Designing a Minibinder for a Bacterial J Domain

A histidine on a loop between helices is the landmark of this site: it begins the histidine-proline-aspartate motif that gives J domains their signature. The target was a bacterial J domain-containing protein, and the binder was a helical miniprotein of 78 residues. Every structure and effect described here came from computation, and none was confirmed by experiment.

Target sequence: MTYDDLKKALHQFGFHESDRLSIRQIRQRHRQLVRKHHPDANSNADPEQIRQLNAAARLLMDYLQDYHFAFSAEEFYQQRPEERLRQQFSWDPVWAGKKES

Starting binder: SDRERGRTAEEIQEFIQILIQEAQELLRETDSPNVRRQIEIILASADFLLFWGFDEDDEADQEDLREIIESFRRIVAA

A model of the two together, with the target as the first chain:
């Protein structure tokens, strides 16, 4: 896999190489694009376009499969800022009591 | 308990694999370009769904599966 291959796959999904993306976002965009090429939505639907989207998704997931994630607290709270807020107010009886809603 | 959960993700993935096998067999028997194109779309869509791993609690996955099944049924009925 070259960087040009990775960049082309991102561009097929309408993403940019500077985007910060989750696997969920890639999956959602893949579904959206596949649905646009369904026969009901496009009378001239071409399965090659769906196969190209699938190949791009496989390439992106190949890259991500070997990606080294960070599990430090710093990285965790950067990804989940709401959990930083929850931890900051976990001693507050009003805040703790409202966590269920 | 939740009665809407009739099947596990594993059972659904096995069903999708069977549907893929049936669609591939139909593709080998069909000469019509339009019918072949529709079968190839079903195969690519089913491959997409297996690739991501089916989530039985995800309404979008359930919708995609239903659409694949309905598309295949229409081809077989024709």
């Amino acid at each position: 896999m070259t960087y040009d291959d990775l960049k082309k796959a991102l561009h097929q999904f309408g993403f940019h190489e500077s985007d910060r993306l989750s696997i969920r976002q890639i999956r959602q965009r893949h579904r959206q694009l596949v649905r646009k090429h369904h026969p009901d939505a496009n009378s001239n639907a071409d399965p090659e376009q769906i196969r190209q989207l699938n190949a791009a998704a496989r390439l992106l997931m190949d890259y991500l499969q070997d990606y080294h994630f960070a599990f430090s607290a710093e990285e965790f709270y950067q990804q989940r800022p709401e959990e930083r807020l929850r931890q900051q107010f976990s001693w507050d009886p009003v805040w703790a009591g409202k966590k269920e809603s | 308990s939740d009665r809407e959960r009739g099947r596990t993700a594993e059972e659904i993935q096995e069903f999708i694999q069977i549907l893929i096998q049936e669609a591939q067999e139909l593709l080998r028997e069909t000469d019509s370009p339009n019918v072949r194109r529709q079968i190839e779309i079903i195969l690519a869509s089913a491959d997409f769904l297996l690739f991501w791993g089916f989530d039985e609690d995800d309404e979008a996955d359930q919708e995609d599966l239903r659409e694949i099944i309905e598309s295949f049924r229409r081809i077989v009925a024709a």

The binder faced the target with its second and third helices. Each variant was built on, and compared with, the best design so far, called the reference. Replacements always refer to the binder.

Variant 1. R37Y+F48W changed both ends of the contact face of helix 2. R37 had hydrogen-bonded to the backbone of target A45 and rested on P47, while F48 lay against target H30 and R31. Swapped into the reference, the pair impaired predicted binding. Y37 touched target A45 and P47 without the hydrogen bond, and W48 hydrogen-bonded to H30 but left R31. The lost backbone bond or the bulkier ring at 48 could have been responsible.

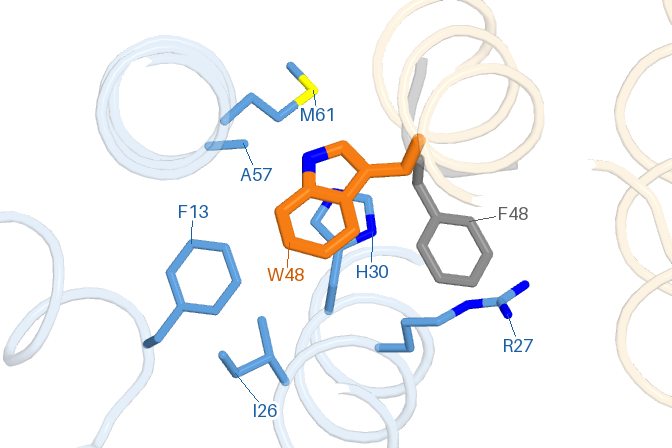
F48W near target I26, R27 and H30, with the old binder laid onto the new pose; in close-ups the old side chain is gray, the new one orange and the target's residues blue. These views use one predicted model apiece and draw its polar contacts as dashes; only those that persist from model to model count as bonds in the text.

Variant 2. R37L+D47M replaced the same arginine and an aspartate that formed a salt bridge with target R58. The combination seemed to hurt modelled binding badly. The binder shifted, L37 settled against target P39, P47 and I50, and M47 only grazed M61. Neither greasy side chain could reproduce the polar interactions that had probably helped hold the helix in register.

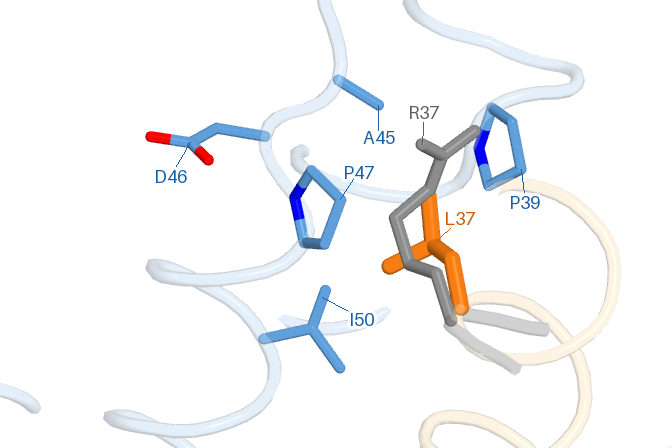
R37L among target P39, A45, P47 and I50, with the old binder laid onto the new pose.

Variant 3. A44D+F51Y altered an alanine that sat against target I50, with a backbone hydrogen bond to N54, and a phenylalanine that covered target A57, R58 and M61. In this variant, the predicted interaction was greatly weakened. No reliable bound arrangement emerged, so there were no new contacts to read. Both replacements put polar groups against largely nonpolar surface, where shedding water is costly.

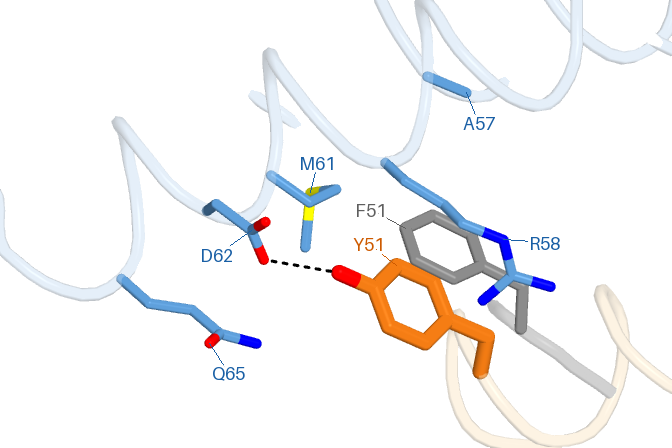
F51Y beside target A57, R58 and M61.

Variant 4. F48L+F51I exchanged two rings for aliphatic side chains, the first facing target H30 and R31 and the second A57, R58 and M61. Predicted binding afterward was about the same, and the reference stayed. L48 reached target H30 and V34, while I51 met N54, A57 and R58. Apparently neither position required an aromatic ring to cover its patch.

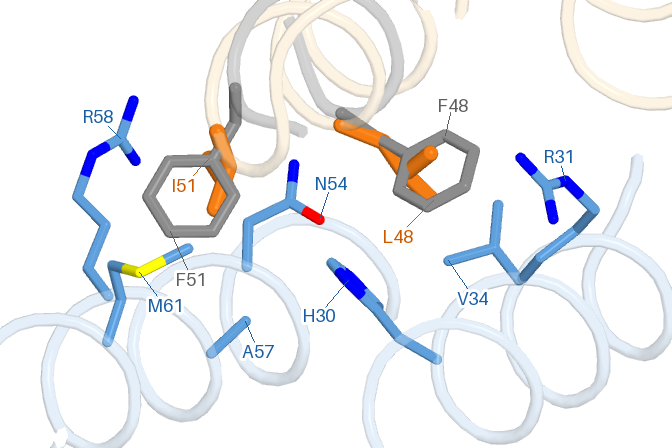
F48L+F51I with target H30, V34, N54, A57 and R58.

Variant 5. A44L+F48T enlarged the residue on target I50 and shrank the one on H30 and R31. The computed verdict was essentially no change, so neither was kept. L44 spread across target P47, I50 and R51, and T48 touched H30 and hydrogen-bonded to N54. There was room for a larger nonpolar group at 44, which may have offset the smaller residue at 48.

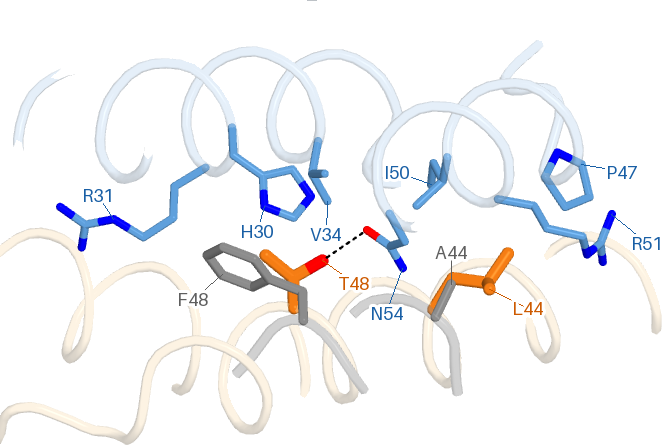
A44L+F48T with target H30, P47, I50, R51 and N54.

Variant 6. E40M+D47M replaced two acids: E40 lay on target P47 and paired with R51, and D47 paired with target R58. Introduced into the reference, they sharply impaired predicted binding. M40 touched target A45 and P47, M47 hardly reached N54, and binder R37 and I41 came away from P47. Methionine probably offered too little to a helix bearing exposed arginines.

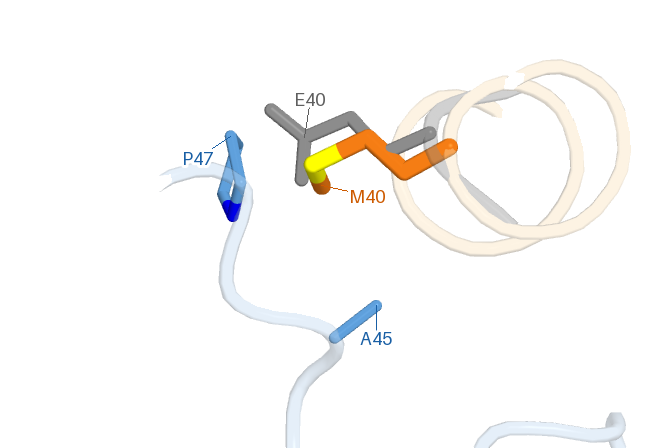
E40M near target A45 and P47, with the old binder laid onto the new pose.

Variant 7. E40V+W52H changed that glutamate along with a tryptophan that nestled among target I26, R27, H30 and M61 and hydrogen-bonded to H30. The pair appeared very harmful to modelled binding. The complex could not be placed with confidence. Histidine offers much less nonpolar surface than tryptophan, though the lost charge at 40 may have mattered as well.

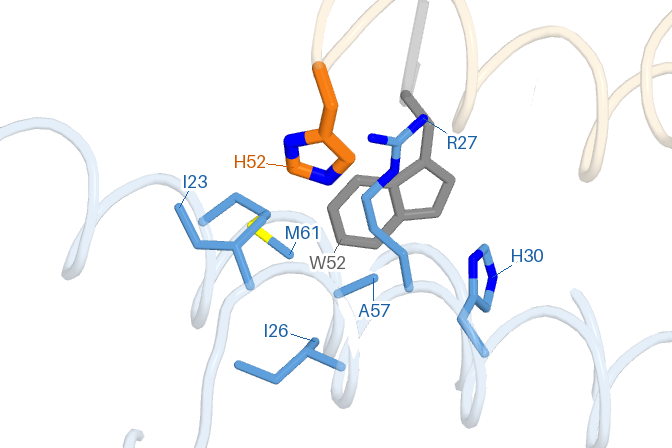
W52H among target I23, I26, R27, H30 and M61.

Variant 8. S45Y+D61I replaced a serine that only brushed target V34 and I50 and an aspartate that bridged to target R27 and R31. Here the predicted interaction was strengthened, and this design became the reference. Y45 lay across target V34, R35 and H38, whereas I61 scarcely touched R27. Binder D47 also gained a hydrogen bond to target N54, and E67 a salt bridge to R35. Filling underused space with a ring was the likelier benefit, but neither replacement was tested alone.

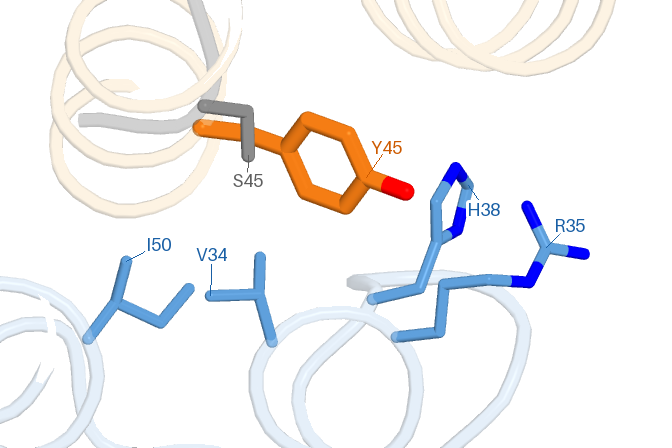
S45Y with target V34, R35, H38 and I50.

Variant 9. E40I+E67Q removed the acid beside target P47 and R51 and the one that now paired with target R35 and touched H38. Binding was predicted to be much weaker. I40 retained only P47, and Q67 made little contact with R35 or H38. Because glutamine is close to glutamate in shape, any cost at 67 probably came from charge, although the replacement at 40 clouded the comparison.

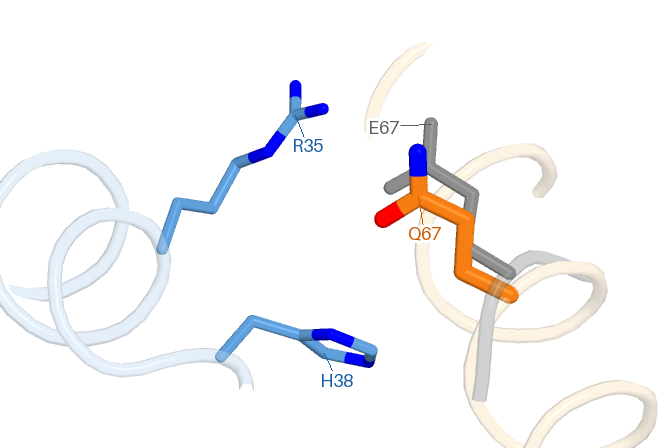
E67Q near target R35 and H38.

Variant 10. R37I+F51R changed the arginine on target P47, by now bonded to the backbones of both S43 and A45, and the ring over target A57, R58 and M61. The prediction was a large loss. The binder moved, with I37 against target P47, I50 and R51, and the binder's new R51 paired with target D62. That salt bridge apparently could not make up for the abandoned nonpolar patch and loop hydrogen bonds.

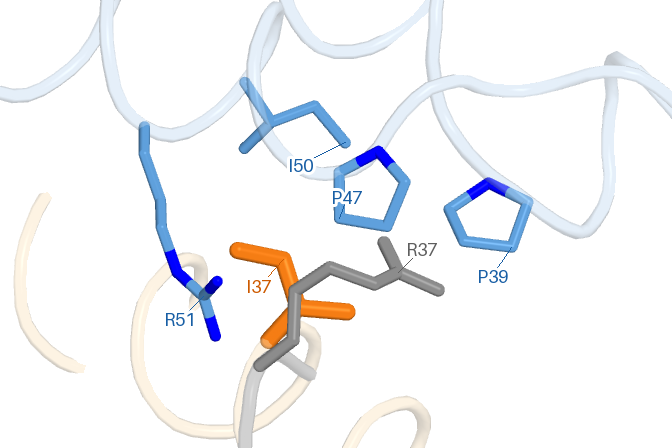
R37I with target P39, P47, I50 and R51, with the old binder laid onto the new pose.

Variant 11. R37F+E63Y put rings in place of that loop-binding arginine and a glutamate paired with target R31. Placed in the reference, they reduced predicted binding. F37 rested on target A45 and P47, and Y63 barely reached R35. Each had given up a polar interaction for little new packing, which likely explained the decline.

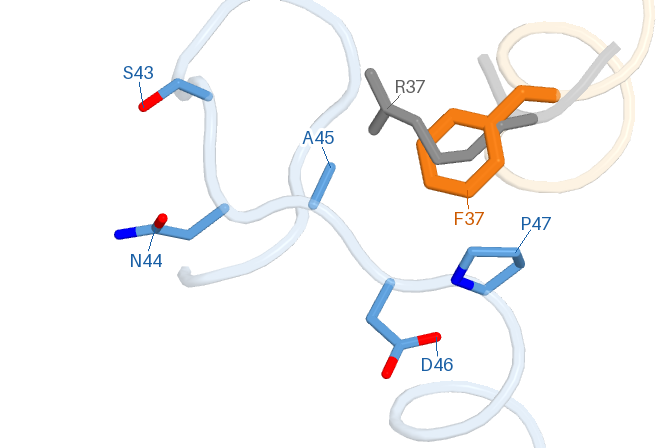
R37F beside target S43, A45 and P47.

Variant 12. R37W+Y45D again replaced the arginine at target S43, A45 and P47, this time with the tyrosine spanning target V34, R35 and H38. The pair seemed to damage modelled binding severely. No trustworthy pose was found. Aspartate could hardly cover the surface that tyrosine had, and tryptophan lacked the flexible, charged tip of arginine, so either could have contributed.

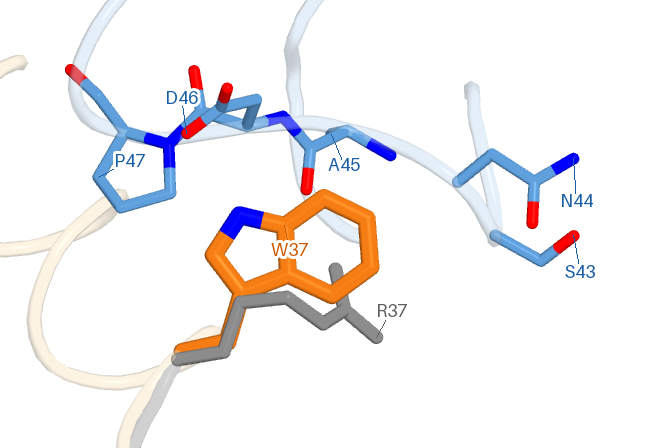
R37W near target S43, A45 and P47, with the variant laid onto the earlier design's pose.

Variant 13. E40M+D47I revisited the acids paired with target R51 and R58, the second now also hydrogen-bonded to N54. The computed interaction was weakened. M40 kept target P47, while I47 only skimmed N54. As in variant 6, the result suggested that this edge of the site preferred carboxylates to hydrocarbon.

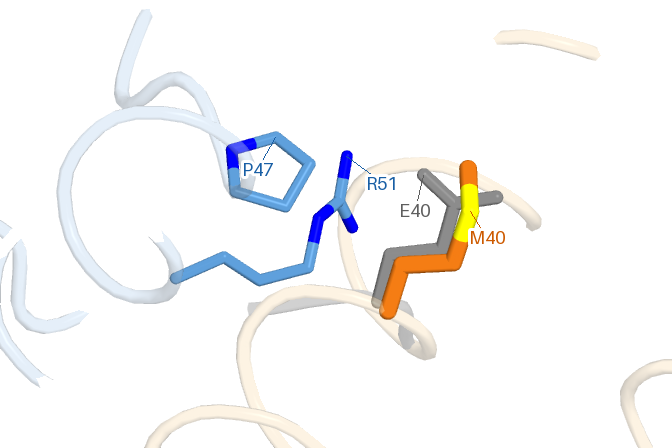
E40M beside target P47 and R51.

Variant 14. F48I+F51Y altered the rings lying on target H30, R31 and V34 and on A57, R58 and M61. Predicted binding after these replacements was far weaker. The modelling gave no dependable complex. Variant 3 had also contained F51Y and ended this way, while position 48 had accepted leucine and threonine, so suspicion fell on the added hydroxyl at 51, without proof.

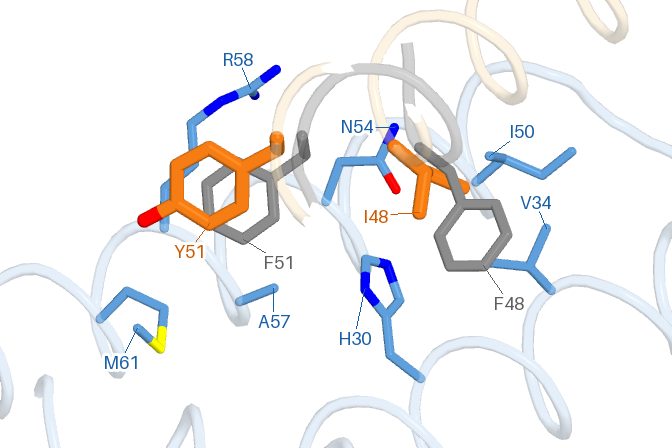
F48I+F51Y with target H30, V34, A57, R58 and M61.

Variant 15. I42H+E67R changed an isoleucine at the fringe of target P39 and the glutamate beside target R35 and H38. The computed call was a loss. H42 packed against P39, and R67 found a salt bridge with target D40, but it also brought positive charge close to R35. Binder Y45 lost its contact with R35 too. Repulsion plausibly outweighed the new pairing.

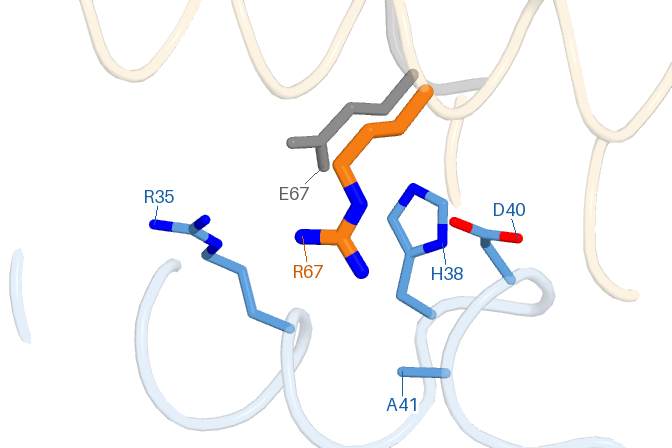
E67R near target R35, H38 and D40.

Variant 16. F48Y+S71A added a hydroxyl to the ring on target H30, R31 and V34, and took one from a serine that touched target P39 and hydrogen-bonded to D40. In the reference background, they left predicted binding about the same and were not kept. Y48 had the same partners as before, while A71 only brushed the target loop. The serine's hydrogen bond appeared dispensable.

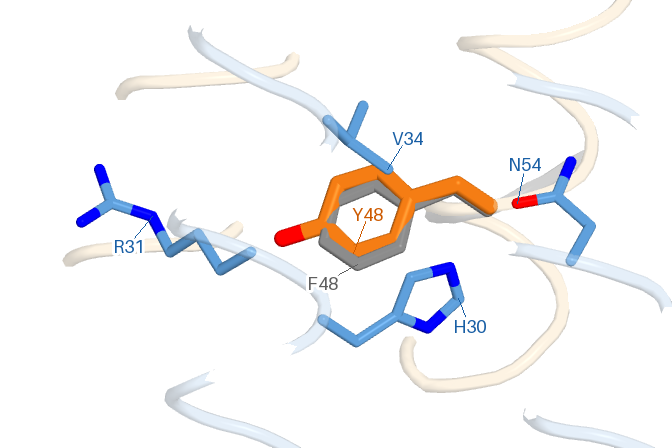
F48Y with target H30, R31, V34 and N54.

Variant 17. R37K+E40D replaced the arginine bonded to the backbones of target S43 and A45 and the glutamate paired with target R51, both of which touched P47. The pair seemed not to matter for modelled binding, and the reference stood. K37 preserved the backbone bonds, while the binder's D40 touched P47 but lost the salt bridge. That particular bridge therefore looked optional, and general charge or polarity may have counted for more.

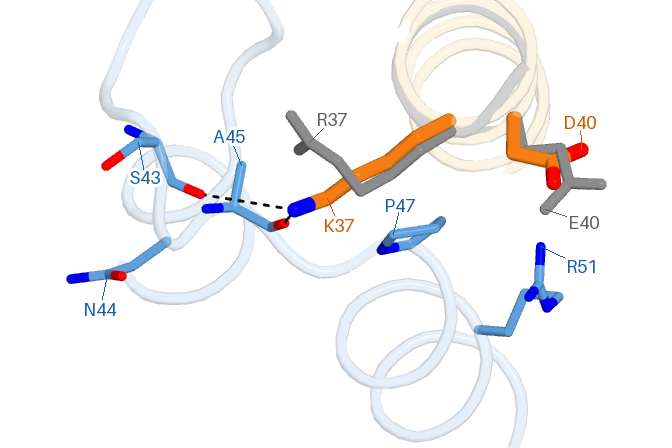
R37K+E40D with target S43, A45, P47 and R51.

Variant 18. I41A+A60D trimmed an isoleucine lying against target P39, A45 and P47 and put an acid in place of an alanine touching target R31. The predicted interaction was strengthened, making this the new reference. A41 still met both target prolines, and D60 added a salt bridge to R31. Binder G53 regained a backbone hydrogen bond to target R27, though R37 lost its bond to S43. The added charge pairing, a closer fit at the loop, or both may have helped.

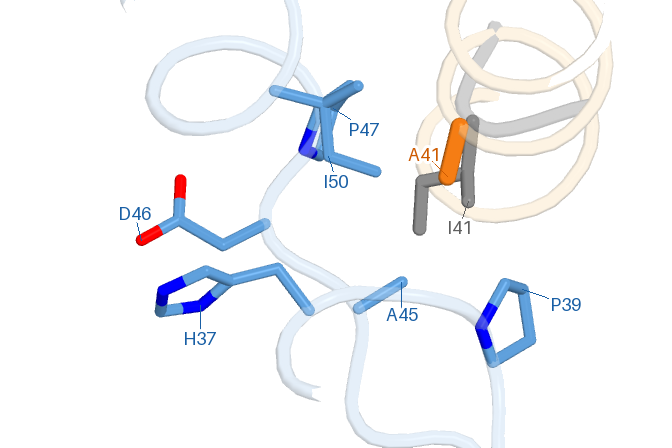
I41A among target P39, A45, P47 and I50.

Variant 19. W52N+E67R replaced the tryptophan set among target I23, I26, R27, H30 and M61 and the glutamate paired with target R35. Binding was predicted to be weaker. N52 hydrogen-bonded to target R27 and R31 but left the nonpolar pocket, and R67 again sat close to the like charge of R35. Both the emptied pocket and the repulsion were plausible causes.

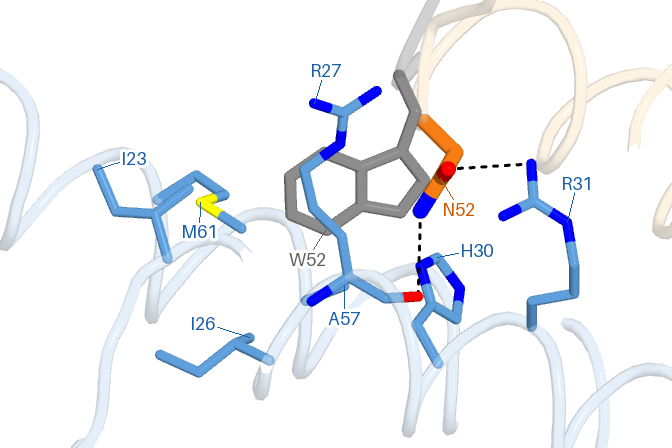
W52N with target I23, I26, R27, H30, R31 and M61.

The best design overall was variant 18, carrying I41A+S45Y+A60D+D61I. Its predicted binding was far better than that of the starting binder, and its interface was modelled with confidence.

Final binder: SDRERGRTAEEIQEFIQILIQEAQELLRETDSPNVRRQIEAILAYADFLLFWGFDEDDEDIQEDLREIIESFRRIVAA

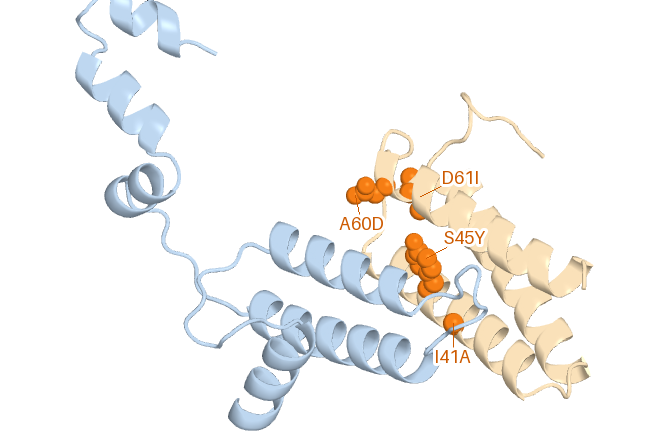
The whole final complex, with the target pale blue, the binder pale orange and the side chains that differ from the start as orange spheres.

Because replacements always came in pairs, the preferences at single positions remained inferences. The predictions favored a nonpolar core on binder helix 2: tryptophan at 52 in the pocket of target I23, I26, R27, H30 and M61, phenylalanine or isoleucine at 51 over target A57 and R58, and tyrosine at 45 across target V34, R35 and H38. Alanine sufficed at 41, and alanine or leucine at 44. Position 48 accepted phenylalanine, tyrosine, leucine or threonine, although variants with tryptophan or isoleucine there fared worse.

Around that core, the predictions favored acids facing the target's arginines: binder 40 near R51, 47 at R58, 58 at R27, and 60, 63, 64 and 67 around R31 and R35. Not every acid was needed, since D61 was given up in an improved design. Binder 37 did best as arginine or lysine beside the target loop, even though R37 retained only its contact with P47 in the final model. The predictions argued against hydrophobic residues at 37, 40 and 47, tyrosine or arginine at 51, smaller polar residues at 52, aspartate at 44 or 45, and positive charge at 67 beside target R35.